Q: An arginine sits on a loop beside a stretch of largely nonpolar strands. That is the site on our target, a FeoA-like domain-containing protein of ferrous iron transport from Butyricicoccus, and the binder is a nanobody, numbered sequentially along its chain.

Target: MTCCKSSLSQMPAGQQAVIGRIEVPETLAERLTALGILEGTTVKCLGAGPLGDPVAYEVRRTVIALRRADCMGIEVC

Starting nanobody: DVQLQASGGGSVQAGGSLRLSCVASQNIDAFLALGWYRQVPGSQRERVALIVFDRTFIAGSVEGRFTISRDNAKNSIYLQMNNLKPEDSAVYYCRAMGSGSYWGQGTQVTVSS

This is the structural model for those sequences.
């Protein structure tokens, strides 16, 4: 099924989405996998920090932070 | 190494209130997120409340009844639980999240009908 064209970096606070295609450098991809972020993973955007970056997400009952630049290659549906 | 010590649990009748406290061994404003989770035997721990940056998030099942807060000077996180119901009975754990994830030992809350 074709996923939406939105990226994780564009996700508004309060929204929940499903991770689609992940097109990021290998070292970042390994870190995302270690954090449990894979295609099919549900994430909820909790909003950006005071300076607008990083952005916090709830994933698998935990909270992580990712920089917007790192999220540009991560599709959401 | 971060240690979290939770307290304040106990037995209470439905409709009652309890306040849970969690004291951290180091400065809590260094963490990405602080929260309270609860667990009924045989289930996964579920998120009850979070503080992330300057925002709080409360699970829908307890919205309007539970409030999370913190006191950075005391390195403490609190969960105020009002209008308690039997389904709120669980072990409650505080948690600090950042580069690592740290759990308190848990404190039992039992609500009788």
């Amino acid at each position: 099924m074709t996923c939406c064209k939105s990226s994780l970096s564009q996700m508004p606070a309060g929204q929940q989405a499903v991770i689609g295609r992940i097109e990021v450098p290998e070292t970042l991809a390994e870190r995302l996998t270690a954090l449990g972020i894979l295609e099919g993973t549900t994430v909820k955007c909790l909003g950006a920090g005071p300076l607008g970056d990083p952005v916090a997400y709830e994933v698998r009952r935990t909270v992580i932070a990712l920089r917007r630049a790192d999220c540009m290659g991560i599709e959401v549906c | 190494d971060v240690q979290l010590q939770a307290s304040g649990g106990g037995s209470v009748q439905a409709g009652g209130s309890l306040r849970l406290s969690c004291v951290a061994s180091q400065n809590i404003d260094a963490f990405l997120a602080l929260g309270w989770y609860r667990q009924v035997p045989g289930s996964q721990r579920e998120r009850v409340a979070l503080i992330v940056f300057d925002r709080t998030f409360i699970a829908g099942s307890v919205e309007g009844r539970f409030t999370i807060s913190r006191d950075n000077a005391k390195n403490s996180i609190y969960l105020q639980m009002n209008n308690l119901k039997p389904e709120d009975s669980a072990v409650y754990y505080c948690r600090a999240m950042g580069s690592g994830s740290y759990w308190g030992q848990g404190t039992q809350v039992t609500v009788s009908s």

How do they meet?

A: Every structure and outcome here is computed, not measured. The nanobody's CDR loops cover the target's Leu46 and Val63, while its framework residues Tyr37 and Gln44 hydrogen-bond to that arginine, Arg61. Each step mutates the current lead, initially this starting nanobody.

Q: True or false: Val52 to Phe, Arg55 to Tyr and Arg95 to His change predicted binding very little.

A: False; it deteriorates sharply, and no reliable pose emerges. Val52 lay against target Leu46 and Val63, where a ring may not fit. The arginines hydrogen-bonded to target Ala48, Arg61 and Thr62. The current lead stays.

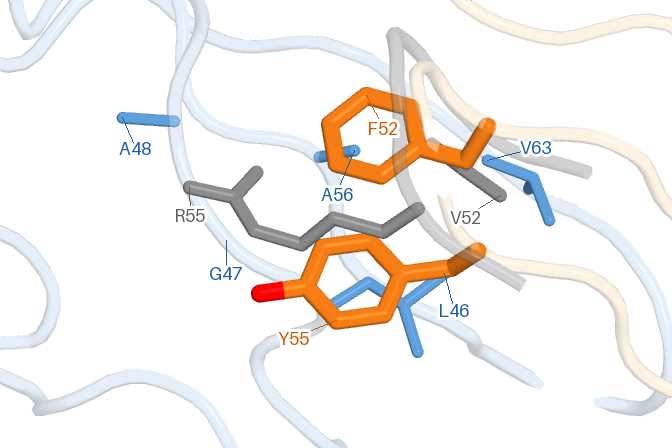
Val52 to Phe and Arg55 to Tyr near target Leu46, Ala48 and Val63, with old side chains gray, new ones orange and target residues blue. Throughout, dashed lines are the polar contacts of just the one model drawn; the text goes by what most predictions agree on, which may be fewer bonds.

Q: Does the nanobody bind better with Leu32 to Val, Leu50 to Asp and Phe57 to Leu?

A: No, it is predicted to bind far worse, with its placement uncertain. Leu32 covered target Val63, Ile64 and Ala65, Leu50 touched Val63, and Phe57 touched Leu46. Smaller side chains and a charge plausibly suit this greasy surface poorly.

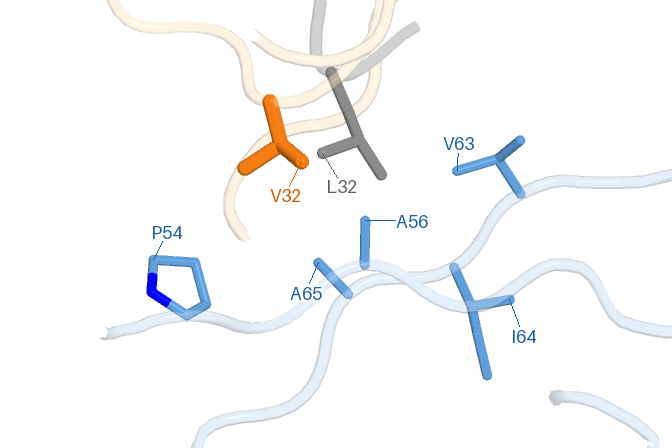
Leu32 to Val beside target Val63, Ile64 and Ala65.

Q: Do Leu50 to Arg, Phe53 to Ile and Arg95 to Val tend to improve or spoil binding?

A: They spoil it badly in the prediction, leaving no dependable pose. Phe53 rested on target Ala48, Gly49 and Ala56, whose small size probably suits a flat ring. Valine also cannot supply Arg95's side-chain hydrogen bonds.

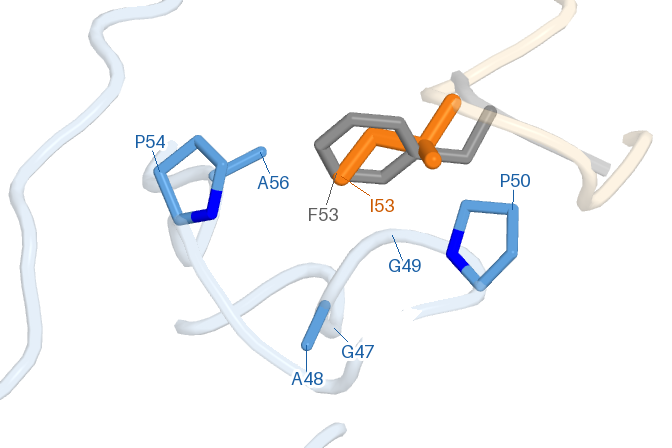
Phe53 to Ile beside target Ala48, Gly49 and Ala56.

Q: Is the interaction likely to be reinforced by Phe53 to Leu, Phe57 to Arg and Arg95 to Asn?

A: No, likely undermined severely, and the modelled arrangement is unreliable. Both rings over the target's Leu46 to Gly49 stretch go, and asparagine may be too short to replace Arg95 at target Arg61 and Thr62.

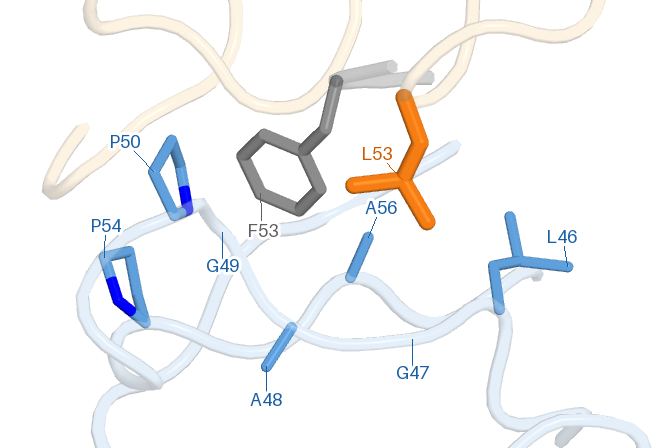
Phe53 to Leu near target Gly47, Ala48, Gly49 and Ala56.

Q: True or false: Phe53 to Leu, Arg55 to Gln and Phe57 to Ile barely alter predicted binding.

A: False; it falls steeply, with no trustworthy pose. The original residues all touched the target's Leu46 to Gly49 stretch. Arg95 is retained this time, so altering these CDR2 residues together is damaging enough.

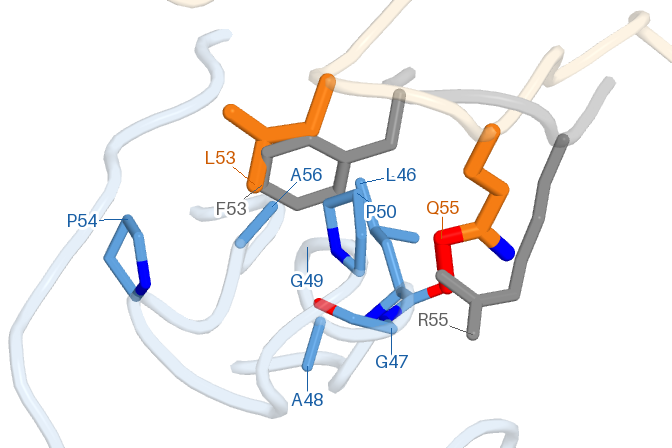
Phe53 to Leu and Arg55 to Gln near target Gly47, Ala48 and Gly49.

Q: Is binding better with Leu50 to Thr, Arg55 to Leu and Arg95 to Lys?

A: No, the prediction is much worse and the docking unresolved. Threonine offers target Val63 less nonpolar surface, and leucine cannot copy Arg55's bond to the target's Ala48 backbone. Lysine keeps Arg95's charge but lacks its broad hydrogen-bonding tip.

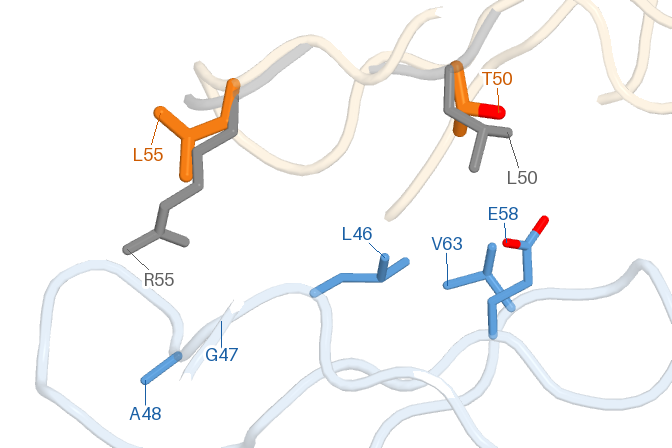
Arg55 to Leu and Leu50 to Thr near target Ala48 and Val63, with the variant laid onto the earlier design's pose.

Q: Would Leu32 to Pro, Arg55 to Ala and Phe57 to Leu help or harm?

A: They are predicted to harm binding greatly, and no position is credible. Proline may distort CDR1 where Leu32 met target Val63 to Ala65, while the other mutations shorten side chains that reached target Leu46 to Ala48.

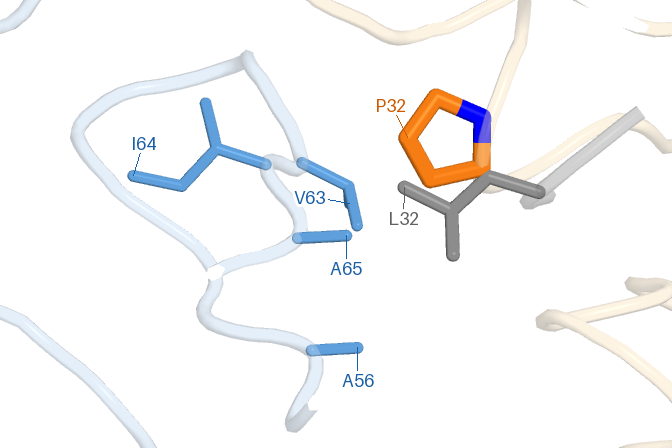
Leu32 to Pro beside target Val63, Ile64 and Ala65.

Q: Are Phe57 to Met and Arg95 to Gln likely to strengthen the interaction?

A: No, they likely weaken it greatly; the computed pose is doubtful. Flexible methionine may cover target Leu46 less well than a ring, and glutamine may fall short of target Arg61 and Thr62. Either could be responsible.

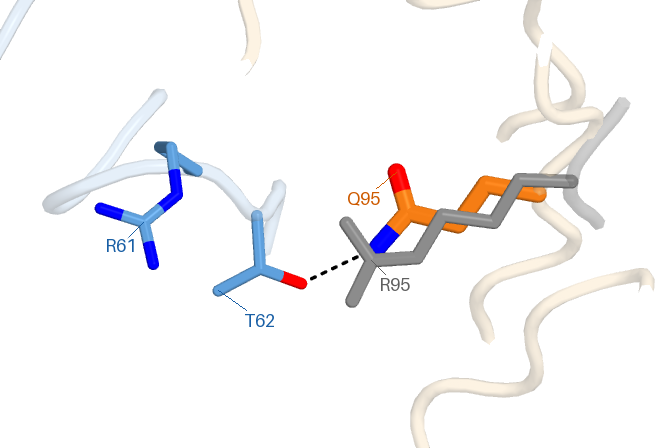
Arg95 to Gln beside target Arg61 and Thr62.

Q: True or false: Leu32 to Met and Arg55 to Pro leave predicted binding much the same.

A: False; it drops heavily, without a settled pose. Methionine keeps Leu32's nonpolar character, but proline cannot reproduce Arg55's bond to target Ala48 and might bend CDR2.

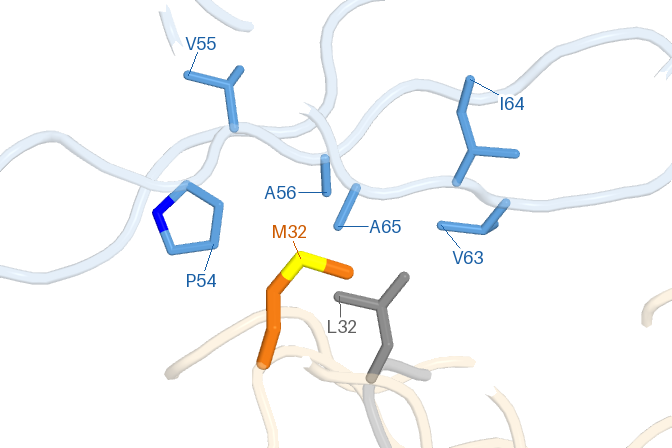
Leu32 to Met near target Ala56, Val63, Ile64 and Ala65.

Q: Does it bind better with Asp29 to Ser, Leu32 to Ile and Met97 to Glu?

A: No, far worse by prediction, and its placement is unclear. Asp29 had no stable contact. Isoleucine reshapes the side chain facing target Ile64, and glutamate puts a charge where Met97 lay on target Thr62 and Val63, which may be costly.

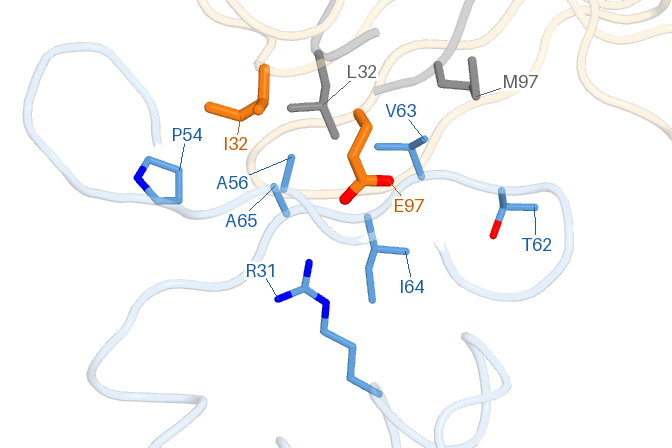
Leu32 to Ile and Met97 to Glu near target Thr62, Val63 and Ile64.

Q: Do Ala33 to Val, Phe53 to Val and Phe57 to Met improve or spoil binding?

A: They are expected to spoil it severely, with no convincing pose. Valine may crowd Ala33's contact with target Val63, and the rings at target Gly49 and Leu46 are gone again. None of the mutations so far is kept.

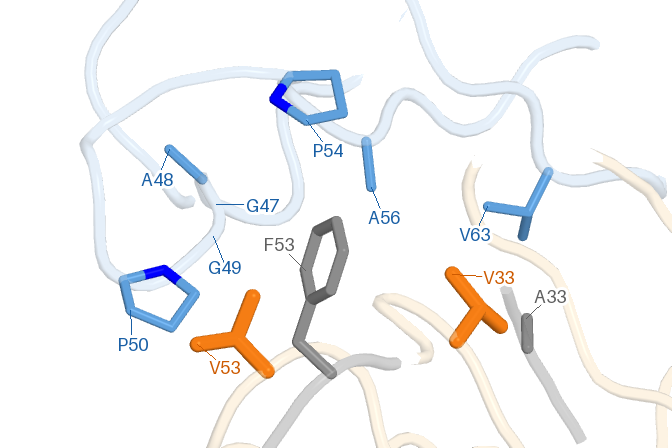
Phe53 to Val and Ala33 to Val near target Gly49, Ala56 and Val63.

Q: Is the interaction likely to be reinforced by Leu32 to Tyr, Phe57 to Tyr and Met97 to Trp?

A: Yes, likely reinforced, and this becomes the current lead. Tyr32 leaves target Val63 but keeps Ile64 and Ala65, adding a hydrogen bond to the Ala65 backbone. Tyr57 stays on target Leu46, bonds to its backbone and reaches Lys44. Trp97 lies on target Val63 and bonds to its backbone and to Thr62.

Elsewhere, Ala33 loses target Val63, Arg55 loses its bond to target Ala48, and Arg95 stops packing against target Thr62. Rings that both cover nonpolar surface and make hydrogen bonds seem to outweigh those losses, though no single mutation can take the credit.

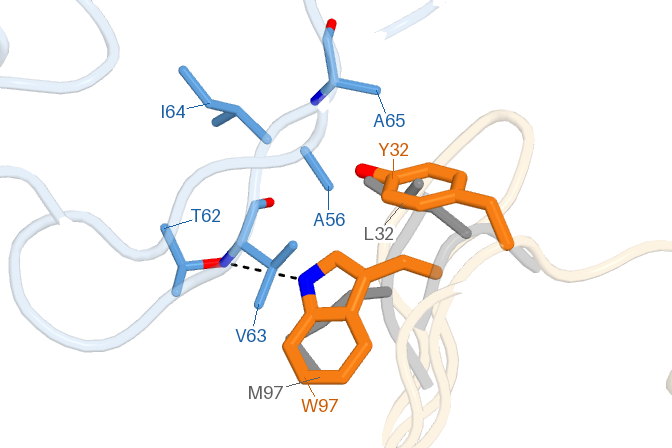
Leu32 to Tyr and Met97 to Trp beside target Thr62, Val63, Ile64 and Ala65.

Q: True or false: Val52 to Ala and Gly100 to Ala change predicted binding very little.

A: False; it improves, and both join the current lead. Ala52 touches target Leu46 as valine did, and position 100 has no stable target contact before or after. The contacts do not explain this gain.

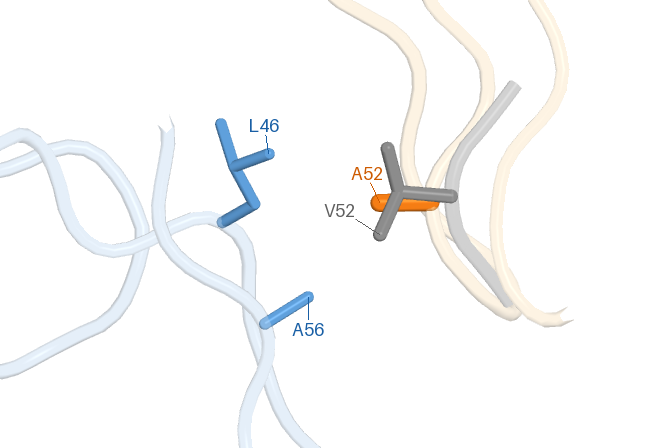
Val52 to Ala near target Leu46 and Ala56.

Q: Is binding better with Tyr32 to His, Leu50 to Phe and Ala52 to Ser?

A: No, it is predicted to be far worse, with no secure pose, so the current lead stands. Histidine may not reach the target's Ala65 backbone, phenylalanine may crowd Leu50's place at target Leu46 and Val63, and serine brings polarity beside that leucine of the target.

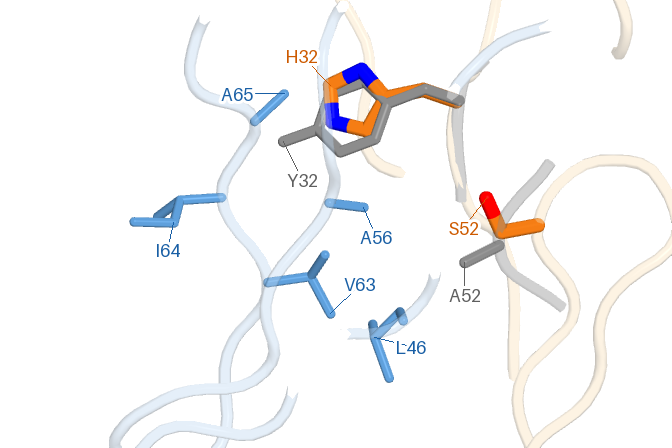
Tyr32 to His and Ala52 to Ser near target Leu46, Ile64 and Ala65, with the variant laid onto the earlier design's pose.

Q: Would Tyr32 to Arg and Arg95 to Glu help or harm?

A: They do great harm to predicted binding, leave the pose undetermined and are dropped. Arginine replaces a ring that fitted against target Ala56, Ile64 and Ala65. Glutamate cannot donate a hydrogen bond to the target's Arg61 backbone, as Arg95 presumably does.

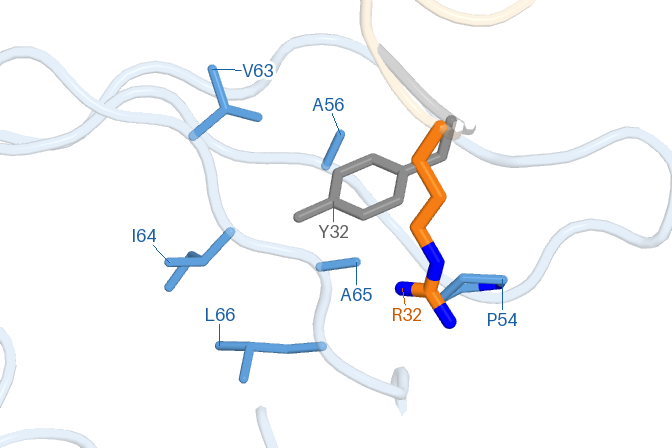
Tyr32 to Arg near target Ala56, Ile64 and Ala65, with the variant laid onto the earlier design's pose.

Q: Are Tyr32 to Ile, Ala52 to Val and Ala100 to Gly likely to strengthen the interaction?

A: No, they likely weaken it greatly, and are not kept. Ile32 touches only target Ala65, without the hydrogen bond, while Val52 still meets target Leu46. Arg55 regains its bond to target Ala48 but leaves Ala13, Leu50 loses target Val63, and Tyr57 loses target Lys44. Losing Tyr32 probably matters, although the previous gain is undone too.

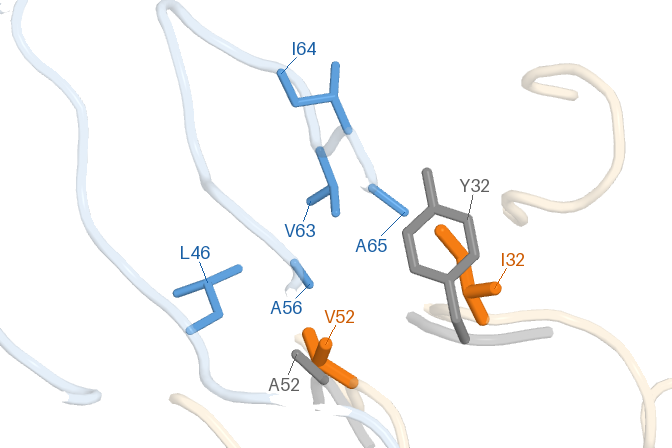
Tyr32 to Ile and Ala52 to Val near target Leu46, Ala56, Ile64 and Ala65.

Q: Which design comes out best?

A: The one carrying Tyr32, Ala52, Tyr57, Trp97 and Ala100. It is predicted to bind far better than the start, with a confidently modelled interface.

Its sequence: DVQLQASGGGSVQAGGSLRLSCVASQNIDAFYALGWYRQVPGSQRERVALIAFDRTYIAGSVEGRFTISRDNAKNSIYLQMNNLKPEDSAVYYCRAWGSASYWGQGTQVTVSS

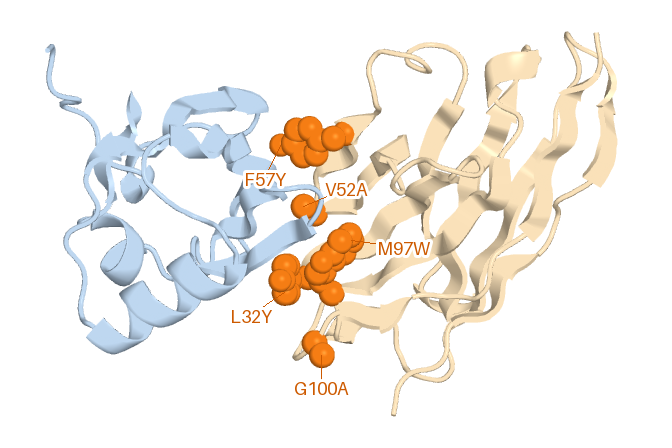
The whole final complex, with the target pale blue, the nanobody pale orange and side chains that differ from the start as orange spheres.

Q: What does this target want from a binder?

A: The predictions favor aromatic side chains that also hydrogen-bond to its backbone: Tyr32 at target Ala65, Tyr57 at target Leu46 and Trp97 at target Val63. They favor nonpolar Leu50 and small Ala52 against target Leu46, and Phe53 across target Gly47 to Gly49. Arg95 holds target Arg61 and Thr62. In the framework, never varied here, Tyr37 and Gln44 also bond to target Arg61, and Arg47 pairs with target Glu58.

They disfavor removing the rings, replacing Arg95, enlarging position 52, or putting charge or proline against the nonpolar patch. Because mutations always came in groups, these preferences remain inferences.